Engineer: The target is a cupin domain protein from Alphaproteobacteria: MKGFADDIEKLTEENDNFREVLYTGKSIQLVLMALKPGEEIGEEVHDDRDQFFRFETGSGEVWIDDVANQVKADDGVIVPAGAKHNVINTGSEPLRLYTIYGPPEHVEGTVHKTKAEADASHEHFDGRTTE

The starting design is an antibody Fv: VH: EVQLVESGGGLVQPGGSLRLSCVASGFTFDDYFMNWVRQAPGKGLEWLSYIINDGDVTYYADSVKGRFTISRDNAKNSMYLQMNSLRAEDTAVYYCVRSGPPGQPGGAFRRLISWGQGTLVTVSS VL: DIVMTQSPLSLPVTPGEPASISCRSSQSLQRSSFNLLDWYLQKPGQSPQLLIYLASNRASGVPDRFSGSGSGTDFTLKISRVEAEDVGVYYCMQTYYLLTFGQGTRLEIK

A model of the two together, with the target as the first chain:
Amino acid sequence: MKGFADDIEKLTEENDNFREVLYTGKSIQLVLMALKPGEEIGEEVHDDRDQFFRFETGSGEVWIDDVANQVKADDGVIVPAGAKHNVINTGSEPLRLYTIYGPPEHVEGTVHKTKAEADASHEHFDGRTTE
Amino acid sequence: EVQLVESGGGLVQPGGSLRLSCVASGFTFDDYFMNWVRQAPGKGLEWLSYIINDGDVTYYADSVKGRFTISRDNAKNSMYLQMNSLRAEDTAVYYCVRSGPPGQPGGAFRRLISWGQGTLVTVSS
Amino acid sequence: DIVMTQSPLSLPVTPGEPASISCRSSQSLQRSSFNLLDWYLQKPGQSPQLLIYLASNRASGVPDRFSGSGSGTDFTLKISRVEAEDVGVYYCMQTYYLLTFGQGTRLEIK
């Protein structure tokens, strides 16, 4: 197996897709995200997985349950399984981040160019890994 | 005993520049986000800008974006507003305002909890 | 941009009578379990002060004759019995995306 080894910071900074799955393992999944000013991922709960976020450009907020946390470049956030959360771009520039789900959330190879495409999608992780 | 004291207001011509200062005391300055809010004579309040506690991130209202710059010097317990390309409609009292603390329910850091007395800026030819 | 609209703009009140001020936003201010709307009072010759946060919570030191209510796009500030010291201009402010004040409601004693 080749695994994944790359410049994640650069890939994140160059990403303009709302969501792009980069690597799907059995236990973790690496995903790039980019939010336009005023955009948000949307309020959600993942009962079965933890989610790590790393922000590379821009600024915004991560709401975990009822607490608003200001985030900026180089910040990391962990949302534990069962916590209600949302990520909001409150800045004037794109908020670019990568996230790691444990276990995987999305179908391997998924790309949503826009939030509208992501909201219209019904894809769910089907057990298929990158390798 | 929170105190926010603005200074640097005055008369300036259109197209000119002016720098406002705010000196804070009575609290741990670098634990809080800080704001500028203005009020034109006889008019309502207008939020202009805030800066996070370490100064790394700033936000601006569209009316001043590109012309005004907020900054802070935590070693001096001070916040500043650099105002460039001033226009007559920038004539107002400018308030230094402390936000609520970050990391609280409901986004307290956008809640305007302590206000200075204001400094008058007049932009006139 | 979020537009905040207050009514009435001028509110004459007899002392001891109730007062009610309306604030409407151009979009819902609900996020998580909160409505992200605050109320401020500016008394004559003074700087503004926080009255109500998150639609319904009184700030420290604010008398319990002040109450806030509402959700989504429609919000109300009520004063159960107006006192002379309540004279001033009342502003709502959204905190959903940055900060935007309403245009203000001037409360006067008639």

How does it sit?

Analyst: VH lies over the target strands carrying Glu61, Gln70 and Lys72. VL's CDR-L1 covers target Trp63 and reaches the acidic loop residues Glu40, Glu43 and Asp66, while CDR-L3 rests on Gly38 and Thr90. Numbering runs sequentially along each chain. Every structure and outcome here is computed, not measured.

Engineer: What happens with VH Phe33Pro and VL Tyr96Gln?

Analyst: Predicted binding is about unchanged, so neither swap is kept. In CDR-H1, proline only grazes target Gln70, where phenylalanine packs, but VH Tyr50 picks up a hydrogen bond to Gln70, perhaps compensating. VL position 96 has little contact to lose.

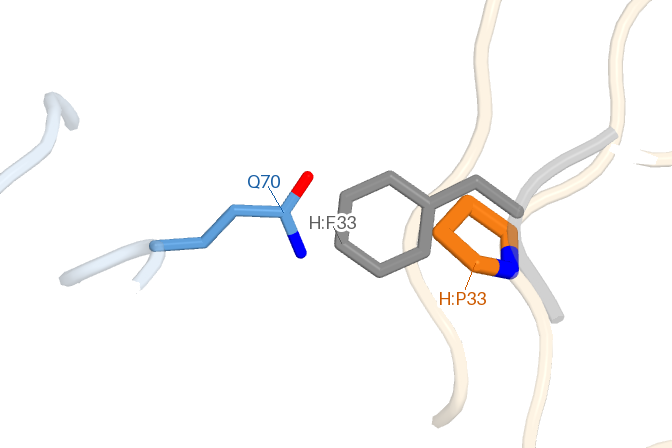
VH Phe33Pro beside target Gln70, with the old side chain gray, the new one orange and target residues blue. Each close-up shows one of several predicted models, with close polar atoms joined by dashes; only those that persist from model to model count as bonds in the text.

Engineer: And VH Asp54Thr, VH Arg110Tyr and VL Arg31Lys together?

Analyst: They are strongly disfavored by the calculation, which cannot place the variant reliably. The original residues form salt bridges with target Lys72, Glu61 and Glu40, respectively. Threonine and tyrosine remove the charge, and lysine lacks arginine's flat guanidinium group. Any of these could be responsible.

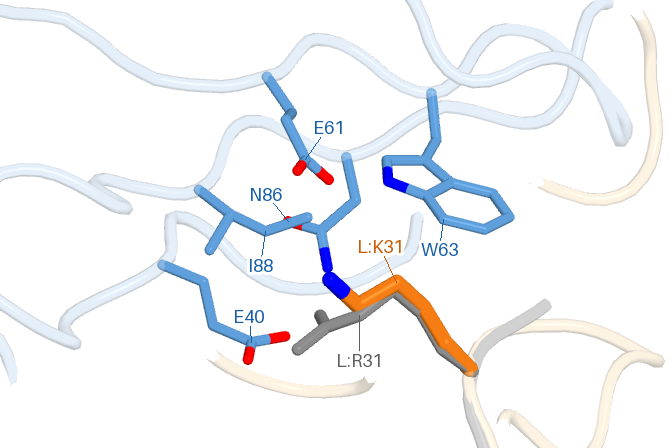
VL Arg31Lys, laid onto the earlier design's pose, near target Glu40, Trp63 and Ile88.

Engineer: What about VL Ser32Lys with VL Phe34Ser?

Analyst: The pair is far less likely to bind, by the model, and its placement is uncertain. In the running best, VL Ser32 hydrogen-bonds with target Glu43, Asp66 and Lys84, and VL Phe34 packs against Trp63 and Asp66. Lysine may be too long for that polar niche, and serine too small to replace the ring.

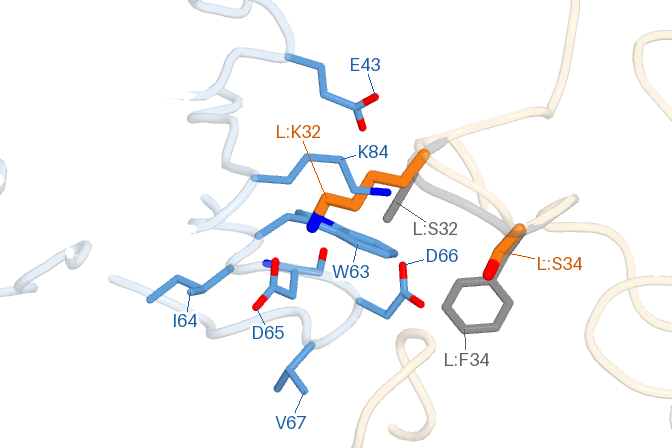
VL Ser32Lys and Phe34Ser, laid onto the earlier design's pose, near target Glu43, Trp63, Asp66 and Lys84.

Engineer: How do VH Tyr59Asn and VL Arg31Ile fare?

Analyst: The modelled interaction gets weaker. In CDR-H2, the shorter asparagine gives up tyrosine's hydrogen bonds to target Ser59, Gln70 and Thr90. Isoleucine preserves arginine's packing on target Trp63 and Ile88 but cannot form the salt bridge with Glu40. This trial does not separate those losses.

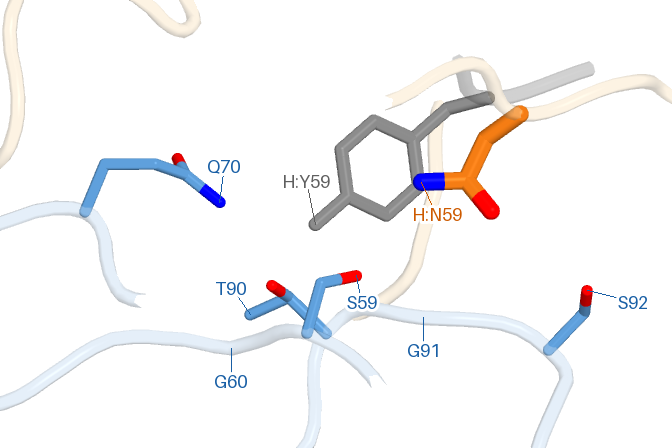
VH Tyr59Asn near target Ser59, Gln70, Thr90 and Gly91.

Engineer: What does VH Phe33Asn do alone?

Analyst: The calculation is essentially indifferent, and the starting design remains the running best. Packing on target Gln70 becomes a hydrogen bond, a natural pairing between amides, while VH Tyr59 loses its own bond to Gln70. It looks like an even trade.

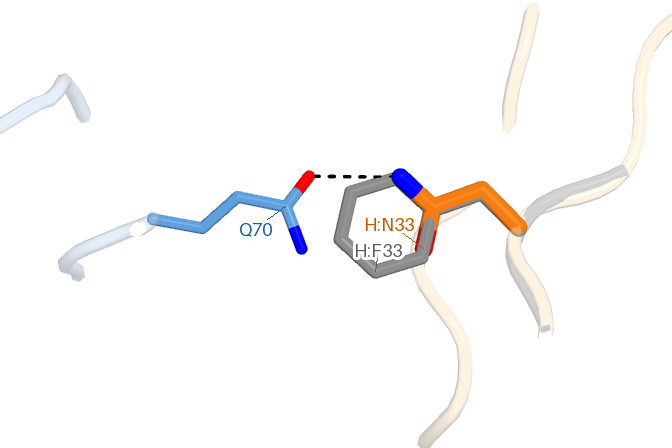
VH Phe33Asn beside target Gln70.

Engineer: And VH Gly106Phe?

Analyst: That is predicted to weaken binding sharply, with no dependable pose. This CDR-H3 glycine makes a backbone-to-backbone hydrogen bond with target Asp66. Glycine permits close approach and unusual backbone angles, so a bulky ring plausibly crowds the contact or reshapes the loop.

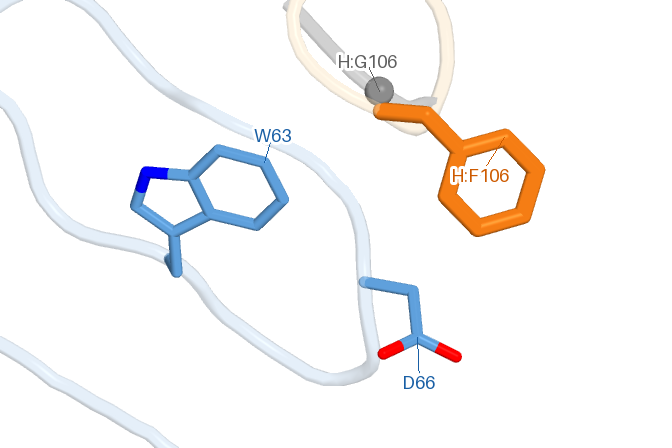
VH Gly106Phe near target Trp63 and Asp66.

Engineer: What comes of VH Arg110Ser, VL Tyr97Arg and VL Leu98Ile?

Analyst: Together they are predicted to diminish binding. Serine loses the salt bridge with target Glu61. In CDR-L3, the new arginine still touches target Gly38 and bonds to the backbone of Gly91, but tyrosine's packing on Thr90 goes. Isoleucine, like leucine, only brushes Thr90. The lost charge pair is a plausible cause, though not an isolated one.

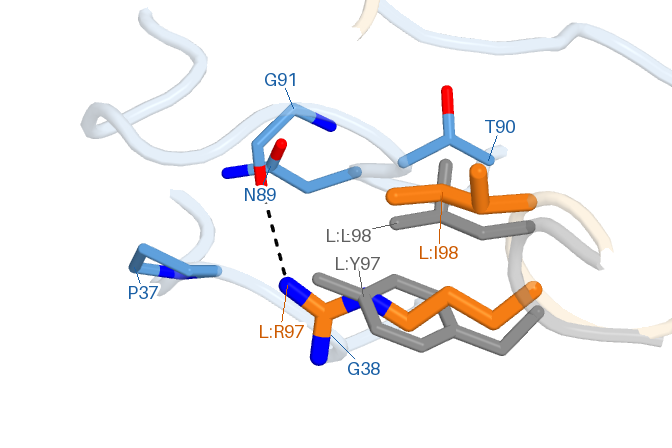
VL Tyr97Arg and Leu98Ile near target Gly38, Thr90 and Gly91.

Engineer: What about VL Arg31Tyr by itself?

Analyst: The modelled interaction gets much weaker, and no trustworthy pose emerges. Arginine both pairs with target Glu40 and lies against Trp63 and Ile88. Tyrosine offers a packing surface but no positive charge, and its rigid ring may fit poorly.

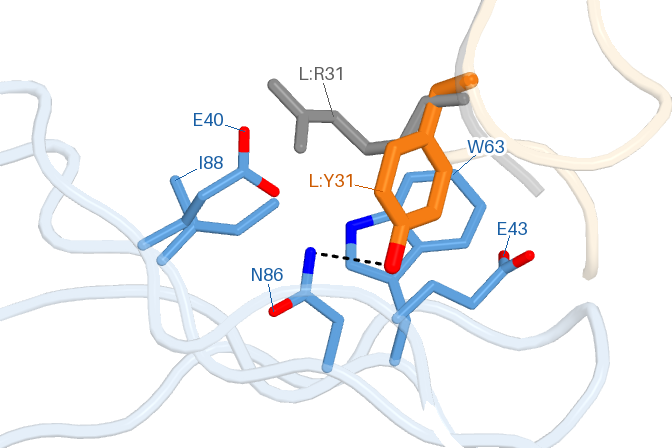
VL Arg31Tyr near target Glu40, Trp63 and Ile88.

Engineer: Suppose VH Phe33Asn comes with VH Gly103Pro and VH Phe109Tyr?

Analyst: The combination is favored by the calculation and becomes the running best. Asparagine again bonds to target Gln70. Proline packs on target Val67 and Asn69, where glycine makes scant contact, and may stiffen CDR-H3. Tyrosine keeps the packing on target Ala68, and its hydroxyl allows a hydrogen bond to Glu61. Since VH Phe33Asn alone is neutral, the gain probably involves one or both CDR-H3 swaps.

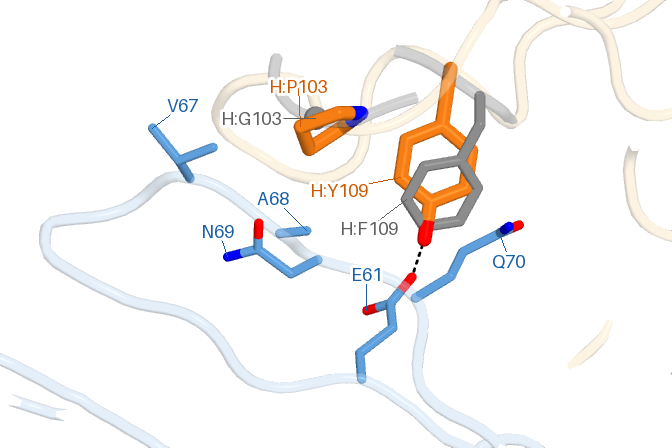
VH Phe109Tyr and Gly103Pro near target Glu61, Val67, Ala68, Asn69 and Gln70.

Engineer: From there, what about VH Pro105Gly, VH Tyr109Val and VL Phe34Leu?

Analyst: They are heavily disfavored by the calculation. Valine has no lasting target contact, forfeiting the bond to Glu61 and the packing on Ala68. Glycine may loosen the loop, and VH Pro103 does slip off target Val67. Leucine retains phenylalanine's contacts with target Trp63 and Asp66, so suspicion falls more on the VH swaps.

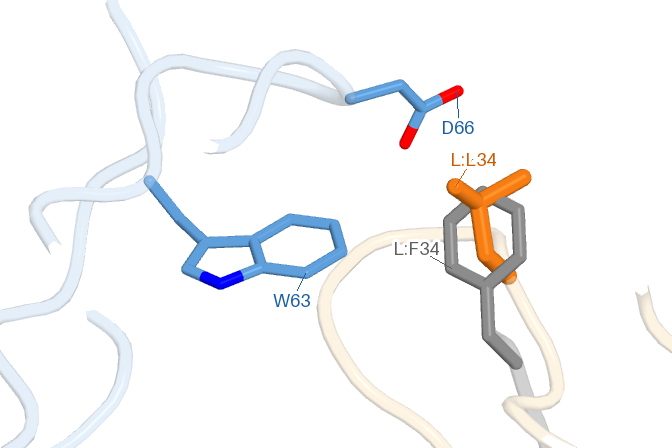
VL Phe34Leu beside target Trp63 and Asp66.

Engineer: And VH Tyr59Leu alone?

Analyst: It is predicted to strengthen binding, and it joins the running best. Tyrosine's hydrogen bonds to target Ser59 and Thr90 disappear, while leucine packs on Gly91 and now Ser92 too. Those bonds are evidently dispensable here, and a smaller side chain may sit more comfortably against this loop.

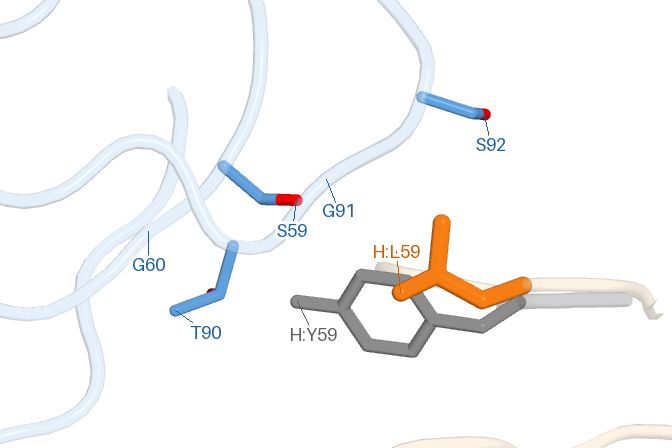
VH Tyr59Leu near target Ser59, Thr90, Gly91 and Ser92.

Engineer: How about VH Leu59Phe with VL Tyr96Ile?

Analyst: That variant is much less likely to bind, by the model. Phenylalanine keeps contact with target Gly91 but loses Ser92. Isoleucine loses tyrosine's faint touch on target Glu40, and VL Arg31's salt bridge to that glutamate breaks. The effect may therefore be partly indirect, and either swap could drive it.

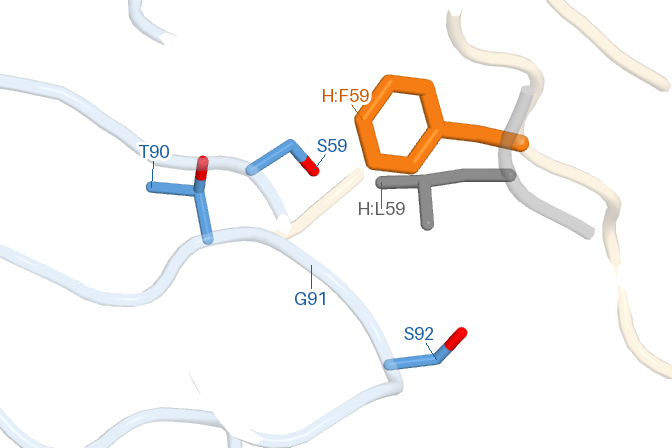
VH Leu59Phe near target Thr90, Gly91 and Ser92.

Engineer: And VH Leu59Asn with VL Leu98Phe?

Analyst: This pair is predicted to boost binding, so both swaps are carried forward. Asparagine only skims target Gly91 and Ser92, while phenylalanine, reaching beyond leucine's light touch on Thr90, takes over the packing there. VH Asp56 loses its salt bridge to target Lys72. The smaller VH residue may make room for the VL ring, but neither swap is tested alone.

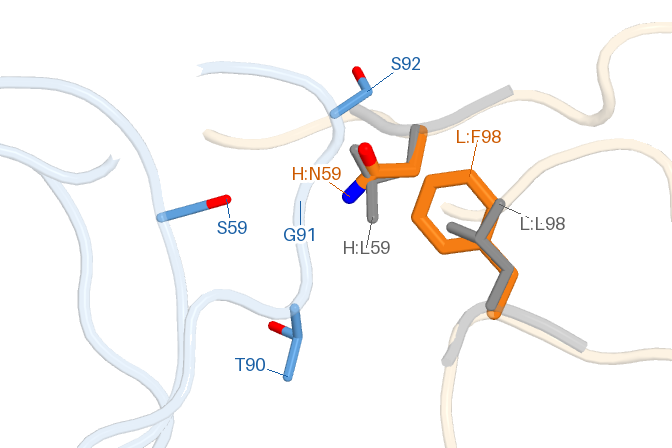
VH Leu59Asn and VL Leu98Phe near target Thr90, Gly91 and Ser92.

Engineer: What do VH Tyr109Asn and VL Tyr97Lys give?

Analyst: The modelled interaction gets far weaker. Asparagine seems too short to keep tyrosine's bond to target Glu61 or its packing on Ala68. Lysine scarcely meets target Gly38, whereas VL Tyr97 packs on Gly38 and Thr90 and bonds to the Gly91 backbone. VH Asp56 regains its salt bridge, without rescuing the design.

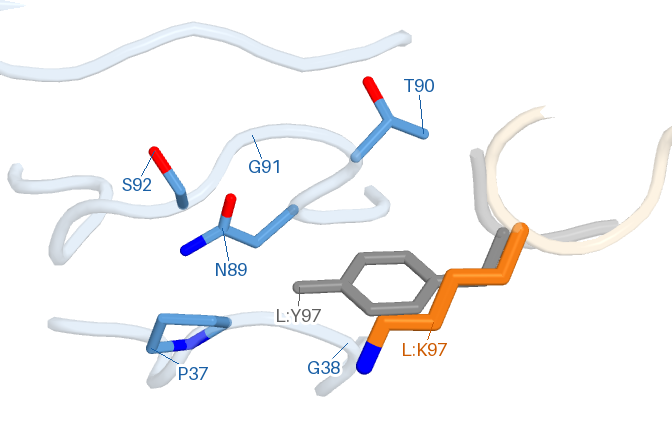
VL Tyr97Lys near target Gly38, Thr90 and Gly91.

Engineer: What about VH Gln104Ile, VL Ser32Thr and VL Phe98Asn?

Analyst: They are predicted to diminish binding greatly. Isoleucine loses glutamine's backbone bond with target Ala68, perhaps because its branching shifts CDR-H3. Threonine keeps serine's bond to target Asp66 and packs on Trp63, but drops the bonds to Glu43 and Lys84. Asparagine abandons the packing on target Gly91 and Ser92. The blame cannot be apportioned.

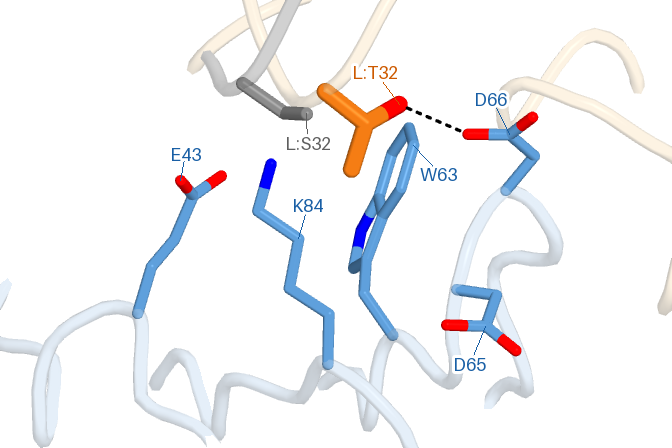
VL Ser32Thr near target Glu43, Trp63, Asp66 and Lys84.

Engineer: And VL Arg31Thr alone?

Analyst: It is strongly disfavored by the calculation. Threonine still touches target Trp63 but loses both Ile88 and the Glu40 salt bridge. New hydrogen bonds from VH Asn59 to target Ser92 do not compensate. Arginine's combination of reach, charge and packing surface seems to matter.

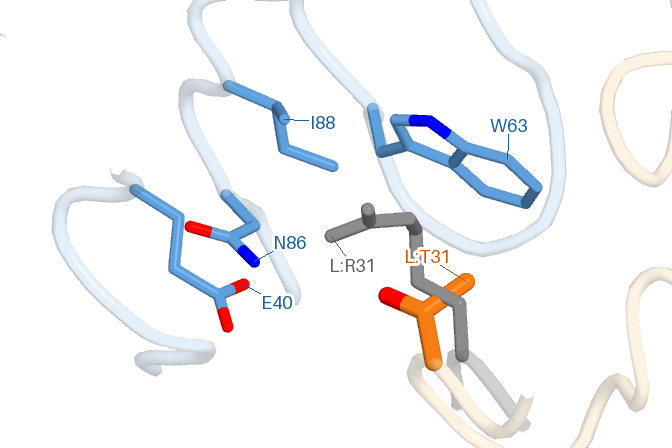
VL Arg31Thr near target Glu40, Trp63 and Ile88.

Engineer: Which design is best overall?

Analyst: The one carrying VH Phe33Asn, Tyr59Asn, Gly103Pro and Phe109Tyr, plus VL Leu98Phe. By the model it is far more likely to bind than the start, and its interface is confidently predicted.

Its sequence is: VH: EVQLVESGGGLVQPGGSLRLSCVASGFTFDDYNMNWVRQAPGKGLEWLSYIINDGDVTNYADSVKGRFTISRDNAKNSMYLQMNSLRAEDTAVYYCVRSGPPPQPGGAYRRLISWGQGTLVTVSS VL: DIVMTQSPLSLPVTPGEPASISCRSSQSLQRSSFNLLDWYLQKPGQSPQLLIYLASNRASGVPDRFSGSGSGTDFTLKISRVEAEDVGVYYCMQTYYFLTFGQGTRLEIK

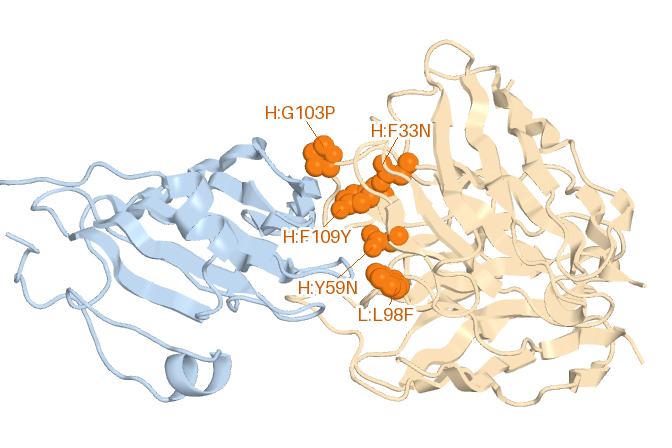
The whole final complex, with the target pale blue, the binder pale orange and the side chains that differ from the start as orange spheres.

Engineer: So what does this target want from a binder?

Analyst: The predictions favor arginine at VL 31, pairing with target Glu40 while covering Trp63 and Ile88, and glycine at VH 106, close against the Asp66 backbone. Single swaps support both.

Mostly from grouped swaps, they also favor a small serine at VL 32 among target Glu43, Asp66 and Lys84, and a hydrophobic side chain at VL 34 over Trp63. VH Tyr109 and Arg110 suit target Glu61, VH Pro103 suits Val67 and Asn69, and VH Asp54 supplies the charge opposite Lys72. The target loop from Thr90 to Ser92 is best covered by rings at VL 97 and 98, with a modest side chain at VH 59. VH 33, facing target Gln70, is tolerant.

The predictions argue against replacing VL Arg31, adding bulk at VH 106, shortening VH Tyr109, or removing the charges that meet target Glu40 and Glu61.